# Nanobody mutations at the surface of a KTSC domain-containing protein

The surface this nanobody covers combines strands, helices and loops, with many aromatic side chains among its polar ones. It belongs to a KTSC domain-containing protein from Alphaproteobacteria.

Target sequence: MKRDYEITRSNWNGIEIEIRWNRNYLVYDDQTHMAHLEVLSVKPDRAPLPITETGYKSHFTHVSTVEGYDSPEAFVEAWLDHASYAPAWREAQSAKAQLSLF

Starting nanobody (VHH): DVQLVESGGGLVQPGGSLRLSCAASGFTLSTYDMSWFRQAPGKEREFIGAIIKEIGIAYYAVSEKGRFTISRDNSKNTLYLQMNSLRPEDTAVYYCAALVEYVDGGRHSAKFYWGQGTLVTVSS

Every structure and every effect on binding described here comes from computation, not from experiment. Residues are numbered sequentially along each chain, without an antibody numbering scheme. Each variant is made from, and compared with, the incumbent: the best design so far.

## Variant 1: R107L

What happens when leucine replaces Arg107 in the binder's CDR3?

Result: Predicted affinity falls. Arg107 hydrogen-bonds to target Tyr25 and rests against it. Leucine's side chain cannot form that bond, but the variant has no reliably modelled pose, so the cause remains uncertain.

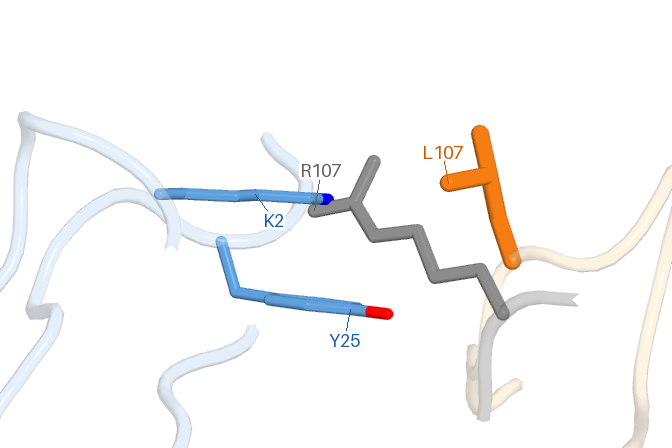
R107L near target Lys2 and Tyr25, with the old side chain gray, the new one orange and target residues blue. Each close-up shows one of several predicted models, with close polar atoms joined by dashes; only those that persist from model to model count as bonds in the text.

## Variant 2: F112I

How does isoleucine compare with phenylalanine at CDR3 position 112?

Result: The mutation is predicted to weaken binding. Phe112 lies against target Thr32, Met34, Thr61 and His62. The variant cannot be placed with confidence, though a smaller, branched side chain plausibly covers less of this patch than a flat ring.

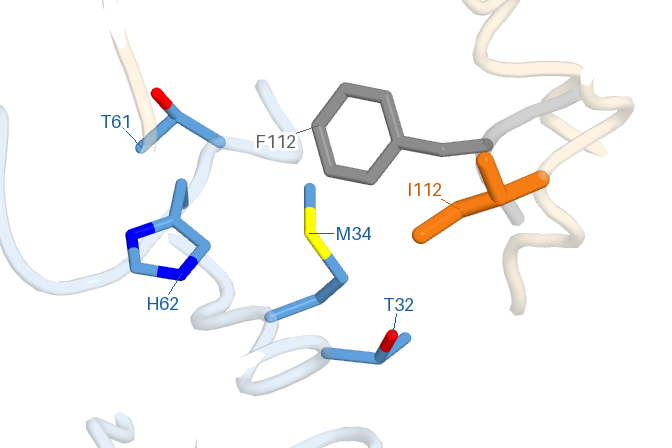
F112I with target Thr32, Met34, Thr61 and His62.

## Variant 3: I57L

What follows from exchanging Ile57 in CDR2 for its isomer, leucine?

Result: Binding is predicted to weaken. Ile57 touches His82 on a target helix, while leucine's position is uncertain. The two are similarly hydrophobic, which suggests that shape matters here.

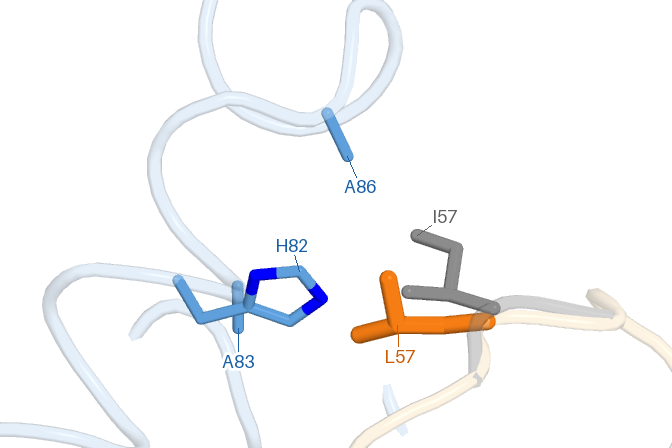
I57L, laid onto the incumbent's pose, with target His82, Ala83 and Ala86.

## Variant 4: E101D

What is the effect of shortening Glu101 in CDR3 to aspartate?

Result: Predicted affinity drops. Glu101 only grazes target Ser58, and no dependable pose emerges for the variant. With the charge preserved, reach may matter, but so faint a contact does not explain the loss.

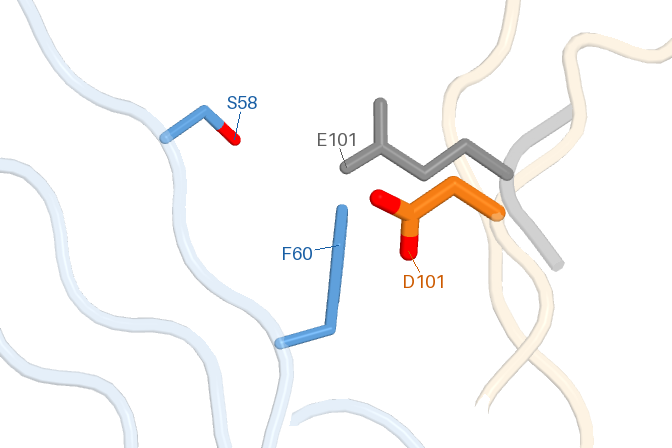
E101D beside target Ser58 and Phe60.

## Variant 5: L99N

How does the design fare with asparagine in place of CDR3's Leu99?

Result: This change is predicted to weaken binding. Leu99 sits against Met34 and Phe60 on the target's strands. The variant's geometry is unresolved, but a polar amide is probably a poor partner for these nonpolar side chains.

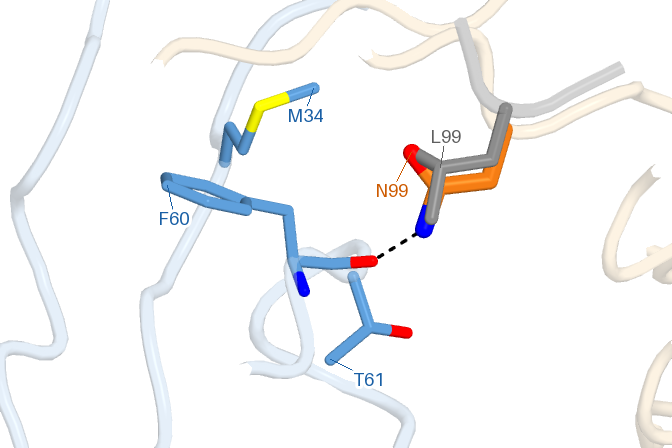
L99N with target Met34, Phe60 and Thr61.

## Variant 6: H108P

What does proline do in place of His108 in CDR3?

Result: Predicted affinity rises, and H108P is carried forward. Both residues make a backbone hydrogen bond to target Tyr25. Elsewhere, target Tyr28 gains a backbone hydrogen bond with binder Ala110 and contact with binder Lys111, while binder Arg45 loses its packing against target Gln31. Proline restricts the backbone and may hold the loop in a shape that suits this surface.

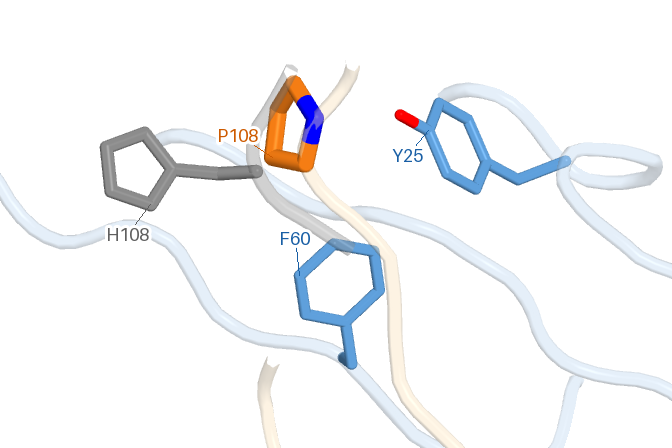
H108P beside target Tyr25 and Phe60.

## Variant 7: R107I

With Pro108 in place, what comes of changing the neighbouring Arg107 to isoleucine?

Result: The mutation is predicted to strengthen binding and joins H108P in the incumbent. Arginine's hydrogen bond and packing with target Tyr25 give way to a glancing touch, while binder Tyr59 gains contact with target Tyr69.

The local contacts do not explain the gain. Nor does hydrophobicity alone, since leucine here lowers predicted affinity. Isoleucine's branching near the backbone may matter, or the adjacent proline, which the leucine variant lacks; these comparisons cannot separate the two.

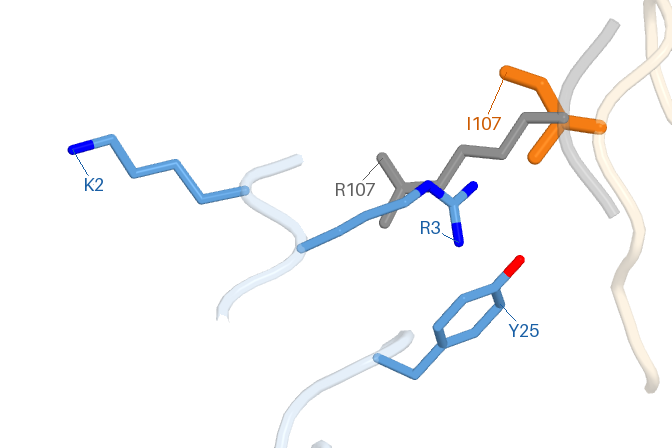
R107I with target Lys2, Arg3 and Tyr25.

## Variant 8: I57F

How does phenylalanine perform in place of Ile57 in CDR2?

Result: Predicted affinity rises, so the incumbent now carries I57F+R107I+H108P. Where isoleucine meets only target His82, phenylalanine reaches Phe75, Ala78, Trp79 and His82. Binder Tyr59 also gains a hydrogen bond to target Thr61, although binder Ala110 loses contact with target Met34. The broad ring seems to fill this aromatic helical face better than isoleucine or leucine can.

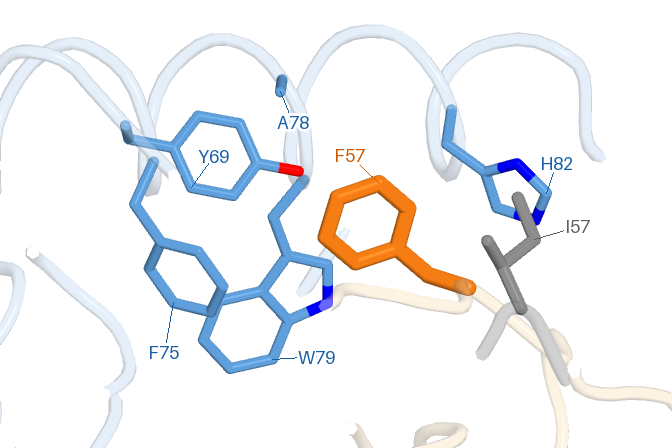
I57F among target Tyr69, Phe75, Ala78, Trp79 and His82.

## Variant 9: Y102F

What happens when Tyr102 in CDR3 loses its hydroxyl to become phenylalanine?

Result: Predicted affinity is essentially unchanged, and the incumbent stays. Neither ring keeps a consistent contact with the target, so the hydroxyl appears to contribute little to the interface.

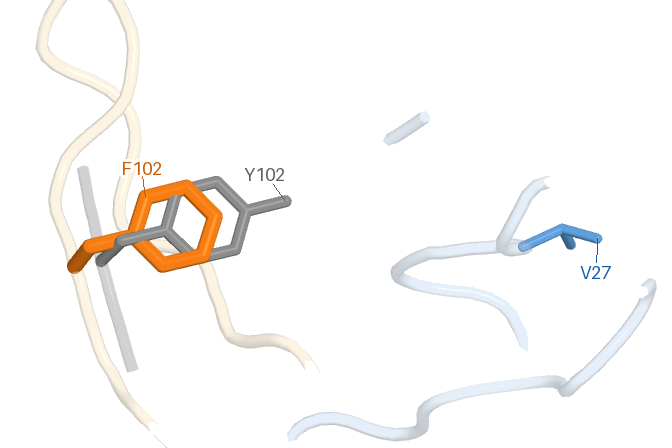
Y102F with target Val27.

## Variant 10: V103S

How does the design respond to polar serine in place of CDR3's Val103?

Result: Predicted binding holds about level, and the mutation is not kept. Neither valine nor serine engages the target steadily, which probably explains the tolerance.

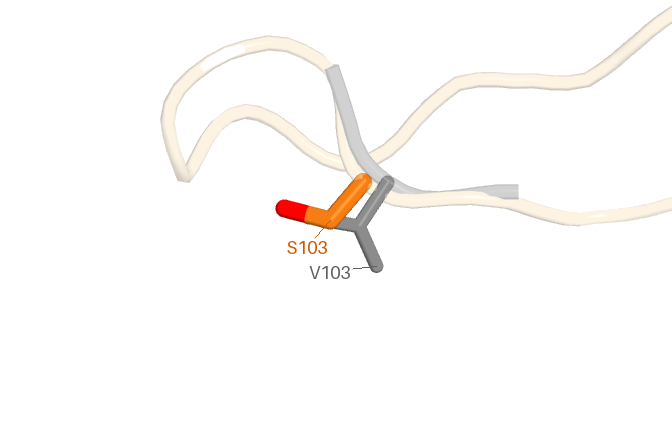
V103S, with no target residue near enough to be drawn.

## Variant 11: Y59R

What is the effect of arginine in place of Tyr59 in CDR2?

Result: Predicted affinity falls sharply. Tyr59 hydrogen-bonds to target Thr61 and lies against Thr65, Tyr69 and Phe75. Arginine keeps those three packing partners but bonds to Tyr69 instead. Binder Phe57 loses target Phe75, while binder Ala110 and Trp114 pick up target Met34 and Thr32, respectively. A flexible, charged chain apparently cannot substitute for the ring in this aromatic cluster, even with similar neighbours.

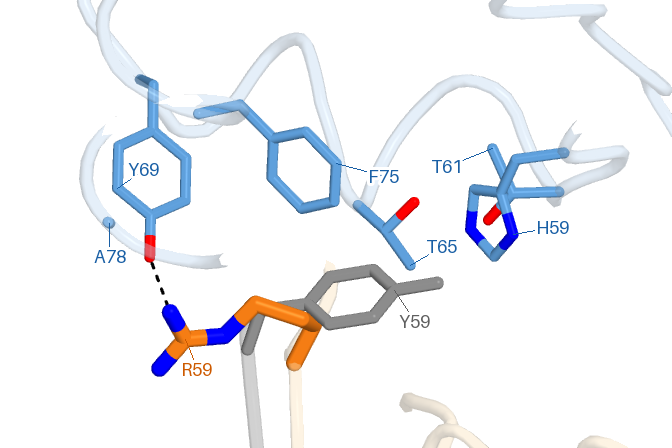
Y59R with target His59, Thr61, Thr65, Tyr69, Phe75 and Ala78.

## Variant 12: D33L

What follows when Asp33 in CDR1 becomes leucine?

Result: Binding is predicted to weaken greatly. Asp33 only brushes target His59 and Phe60, and the variant yields no trustworthy pose. These light contacts do not account for so large a loss; the small, acidic side chain might support the binder's own loop structure.

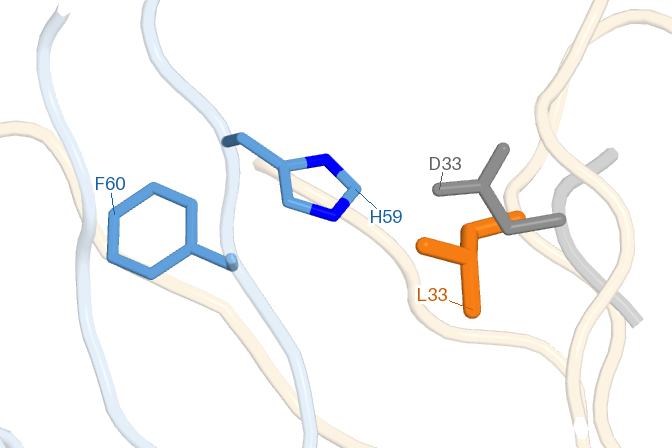
D33L beside target His59 and Phe60.

## Variant 13: K111Y

How does tyrosine compare with lysine at CDR3 position 111?

Result: Predicted affinity stays about the same, leaving the incumbent in place. Lys111 makes marginal contact with target Met34, and tyrosine finds no lasting partner. An added ring seems to offer little without a surface to rest on.

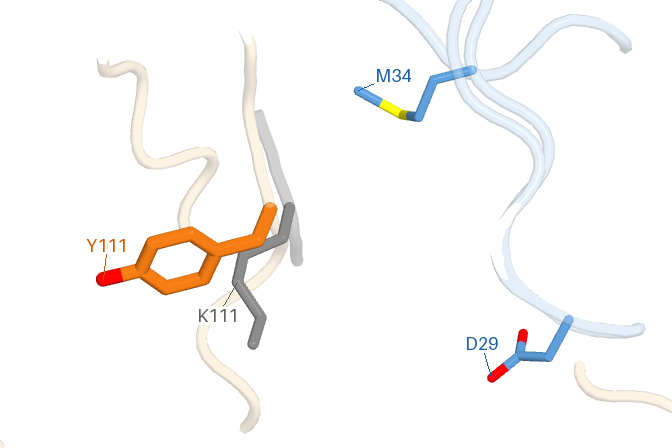
K111Y with target Asp29 and Met34.

## Variant 14: A58Y

What comes of enlarging Ala58 in CDR2 to tyrosine?

Result: The mutation is predicted to weaken binding. Alanine has no stable target contact, whereas tyrosine reaches target Tyr69. Binder Arg45 gains a salt bridge with target Asp30, and binder Leu99 and Ala110 gain contact with target Thr61 and Met34, respectively. However, binder Tyr59 loses both its hydrogen bond to target Thr61 and its packing against Phe75. Disturbing this neighbour probably costs more than the additions return.

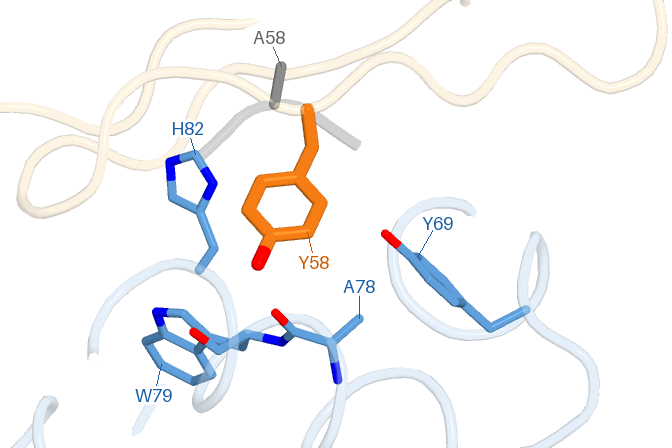
A58Y with target Tyr69, Ala78, Trp79 and His82.

## Variant 15: I52R

How does the design fare when Ile52 in CDR2 becomes arginine?

Result: Predicted affinity falls steeply. Ile52 nestles against target His59 and Trp79. Arginine's contacts cannot be assigned reliably, but fitting a long, charged side chain against these rings is likely to be costly.

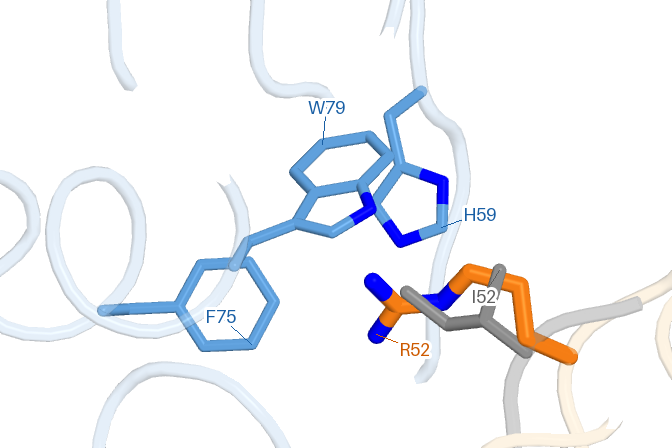
I52R with target His59, Phe75 and Trp79.

## Variant 16: F57R

What does arginine do in place of Phe57 in CDR2?

Result: It is predicted to weaken binding substantially. The ring spanning target Phe75, Ala78, Trp79 and His82 is gone, and the modelled complex is uncertain. Arginine is also large, so this patch appears to need a nonpolar, aromatic shape as well as size.

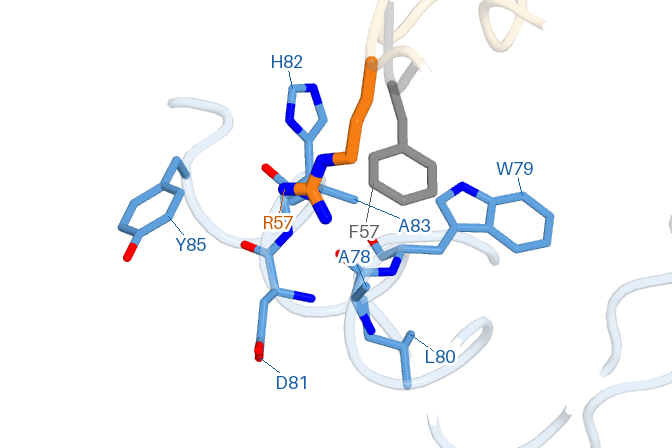
F57R, laid onto the incumbent's pose, with target residues including Ala78, Trp79, Asp81 and His82.

## Variant 17: D33R

What happens when arginine reverses the charge of Asp33 in CDR1?

Result: Predicted affinity drops far below the incumbent's. Aspartate's slight contacts with target His59 and Phe60 again offer little explanation, and the variant has no convincing placement. Since leucine and arginine both fare badly, small size, negative charge or both may be important.

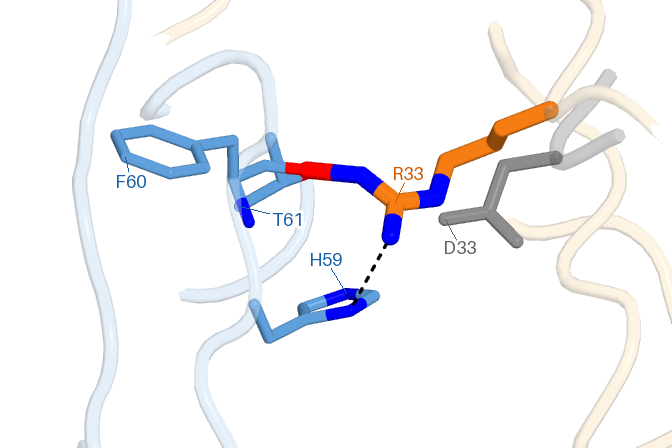
D33R with target His59, Phe60 and Thr61.

## Variant 18: F57P

How does proline perform in place of CDR2's Phe57?

Result: Binding is predicted to become much weaker. No reliable pose is available, but proline is probably too small to cover target Phe75, Ala78, Trp79 and His82 as phenylalanine does. Its constrained backbone may also distort CDR2.

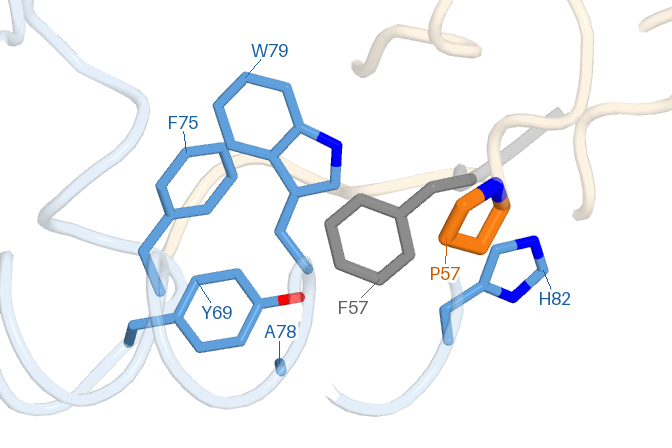
F57P, laid onto the incumbent's pose, with target Tyr69, Phe75, Ala78, Trp79 and His82.

## Variant 19: L99F

What is the effect of phenylalanine in place of Leu99 in CDR3?

Result: Predicted affinity falls by a wide margin. Both side chains contact target Met34 and Phe60, so the partners alone do not explain it. Together with the loss for asparagine, this suggests a site suited to leucine's size and shape as well as its hydrophobicity.

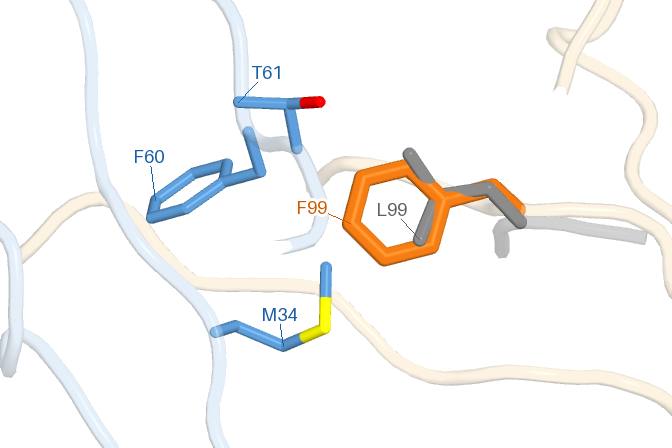
L99F with target Met34, Phe60 and Thr61.

## The overall best: I57F+R107I+H108P

Variant 8 remains the incumbent. It is predicted to bind far more strongly than the starting nanobody, and its interface is modelled with moderate confidence.

Final sequence: DVQLVESGGGLVQPGGSLRLSCAASGFTLSTYDMSWFRQAPGKEREFIGAIIKEIGFAYYAVSEKGRFTISRDNSKNTLYLQMNSLRPEDTAVYYCAALVEYVDGGIPSAKFYWGQGTLVTVSS

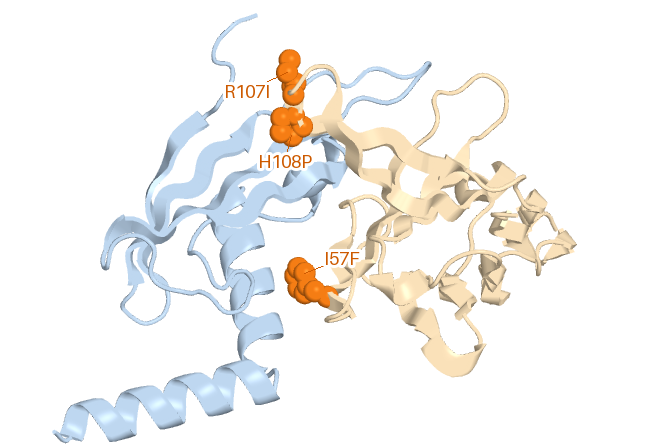
The whole final complex, with the target pale blue, the binder pale orange and the side chains of I57F+R107I+H108P as orange spheres.

## What this target wants from a binder

In CDR2, the predictions favor nonpolar and aromatic side chains against the target's rings. Binder Phe57 covers target Phe75, Ala78, Trp79 and His82. Binder Tyr59 combines packing against target Thr65, Tyr69 and Phe75 with a hydrogen bond to Thr61, and binder Ile52 meets target His59 and Trp79.

In CDR3, they favor leucine at 99 against target Met34 and Phe60, and phenylalanine at 112 against target Thr32 and Met34. Proline is preferred at 108, where it keeps the backbone hydrogen bond to target Tyr25 and touches Phe60. With that proline present, isoleucine is favored at 107. Binder Glu101, which rests on target Phe60 in the final model, and Asp33 in CDR1 are best retained, though the reasons are unclear. Binder Phe37, Phe47, Ile55, Val62 and Ala110 also make contact, but no variant tests them.

The predictions disfavor arginine at binder positions 52, 57 and 59, smaller aliphatic replacements for the rings at 57 and 112, asparagine or phenylalanine at 99, and a bulky tyrosine at 58. The mutations tried at 102, 103 and 111 make little predicted difference.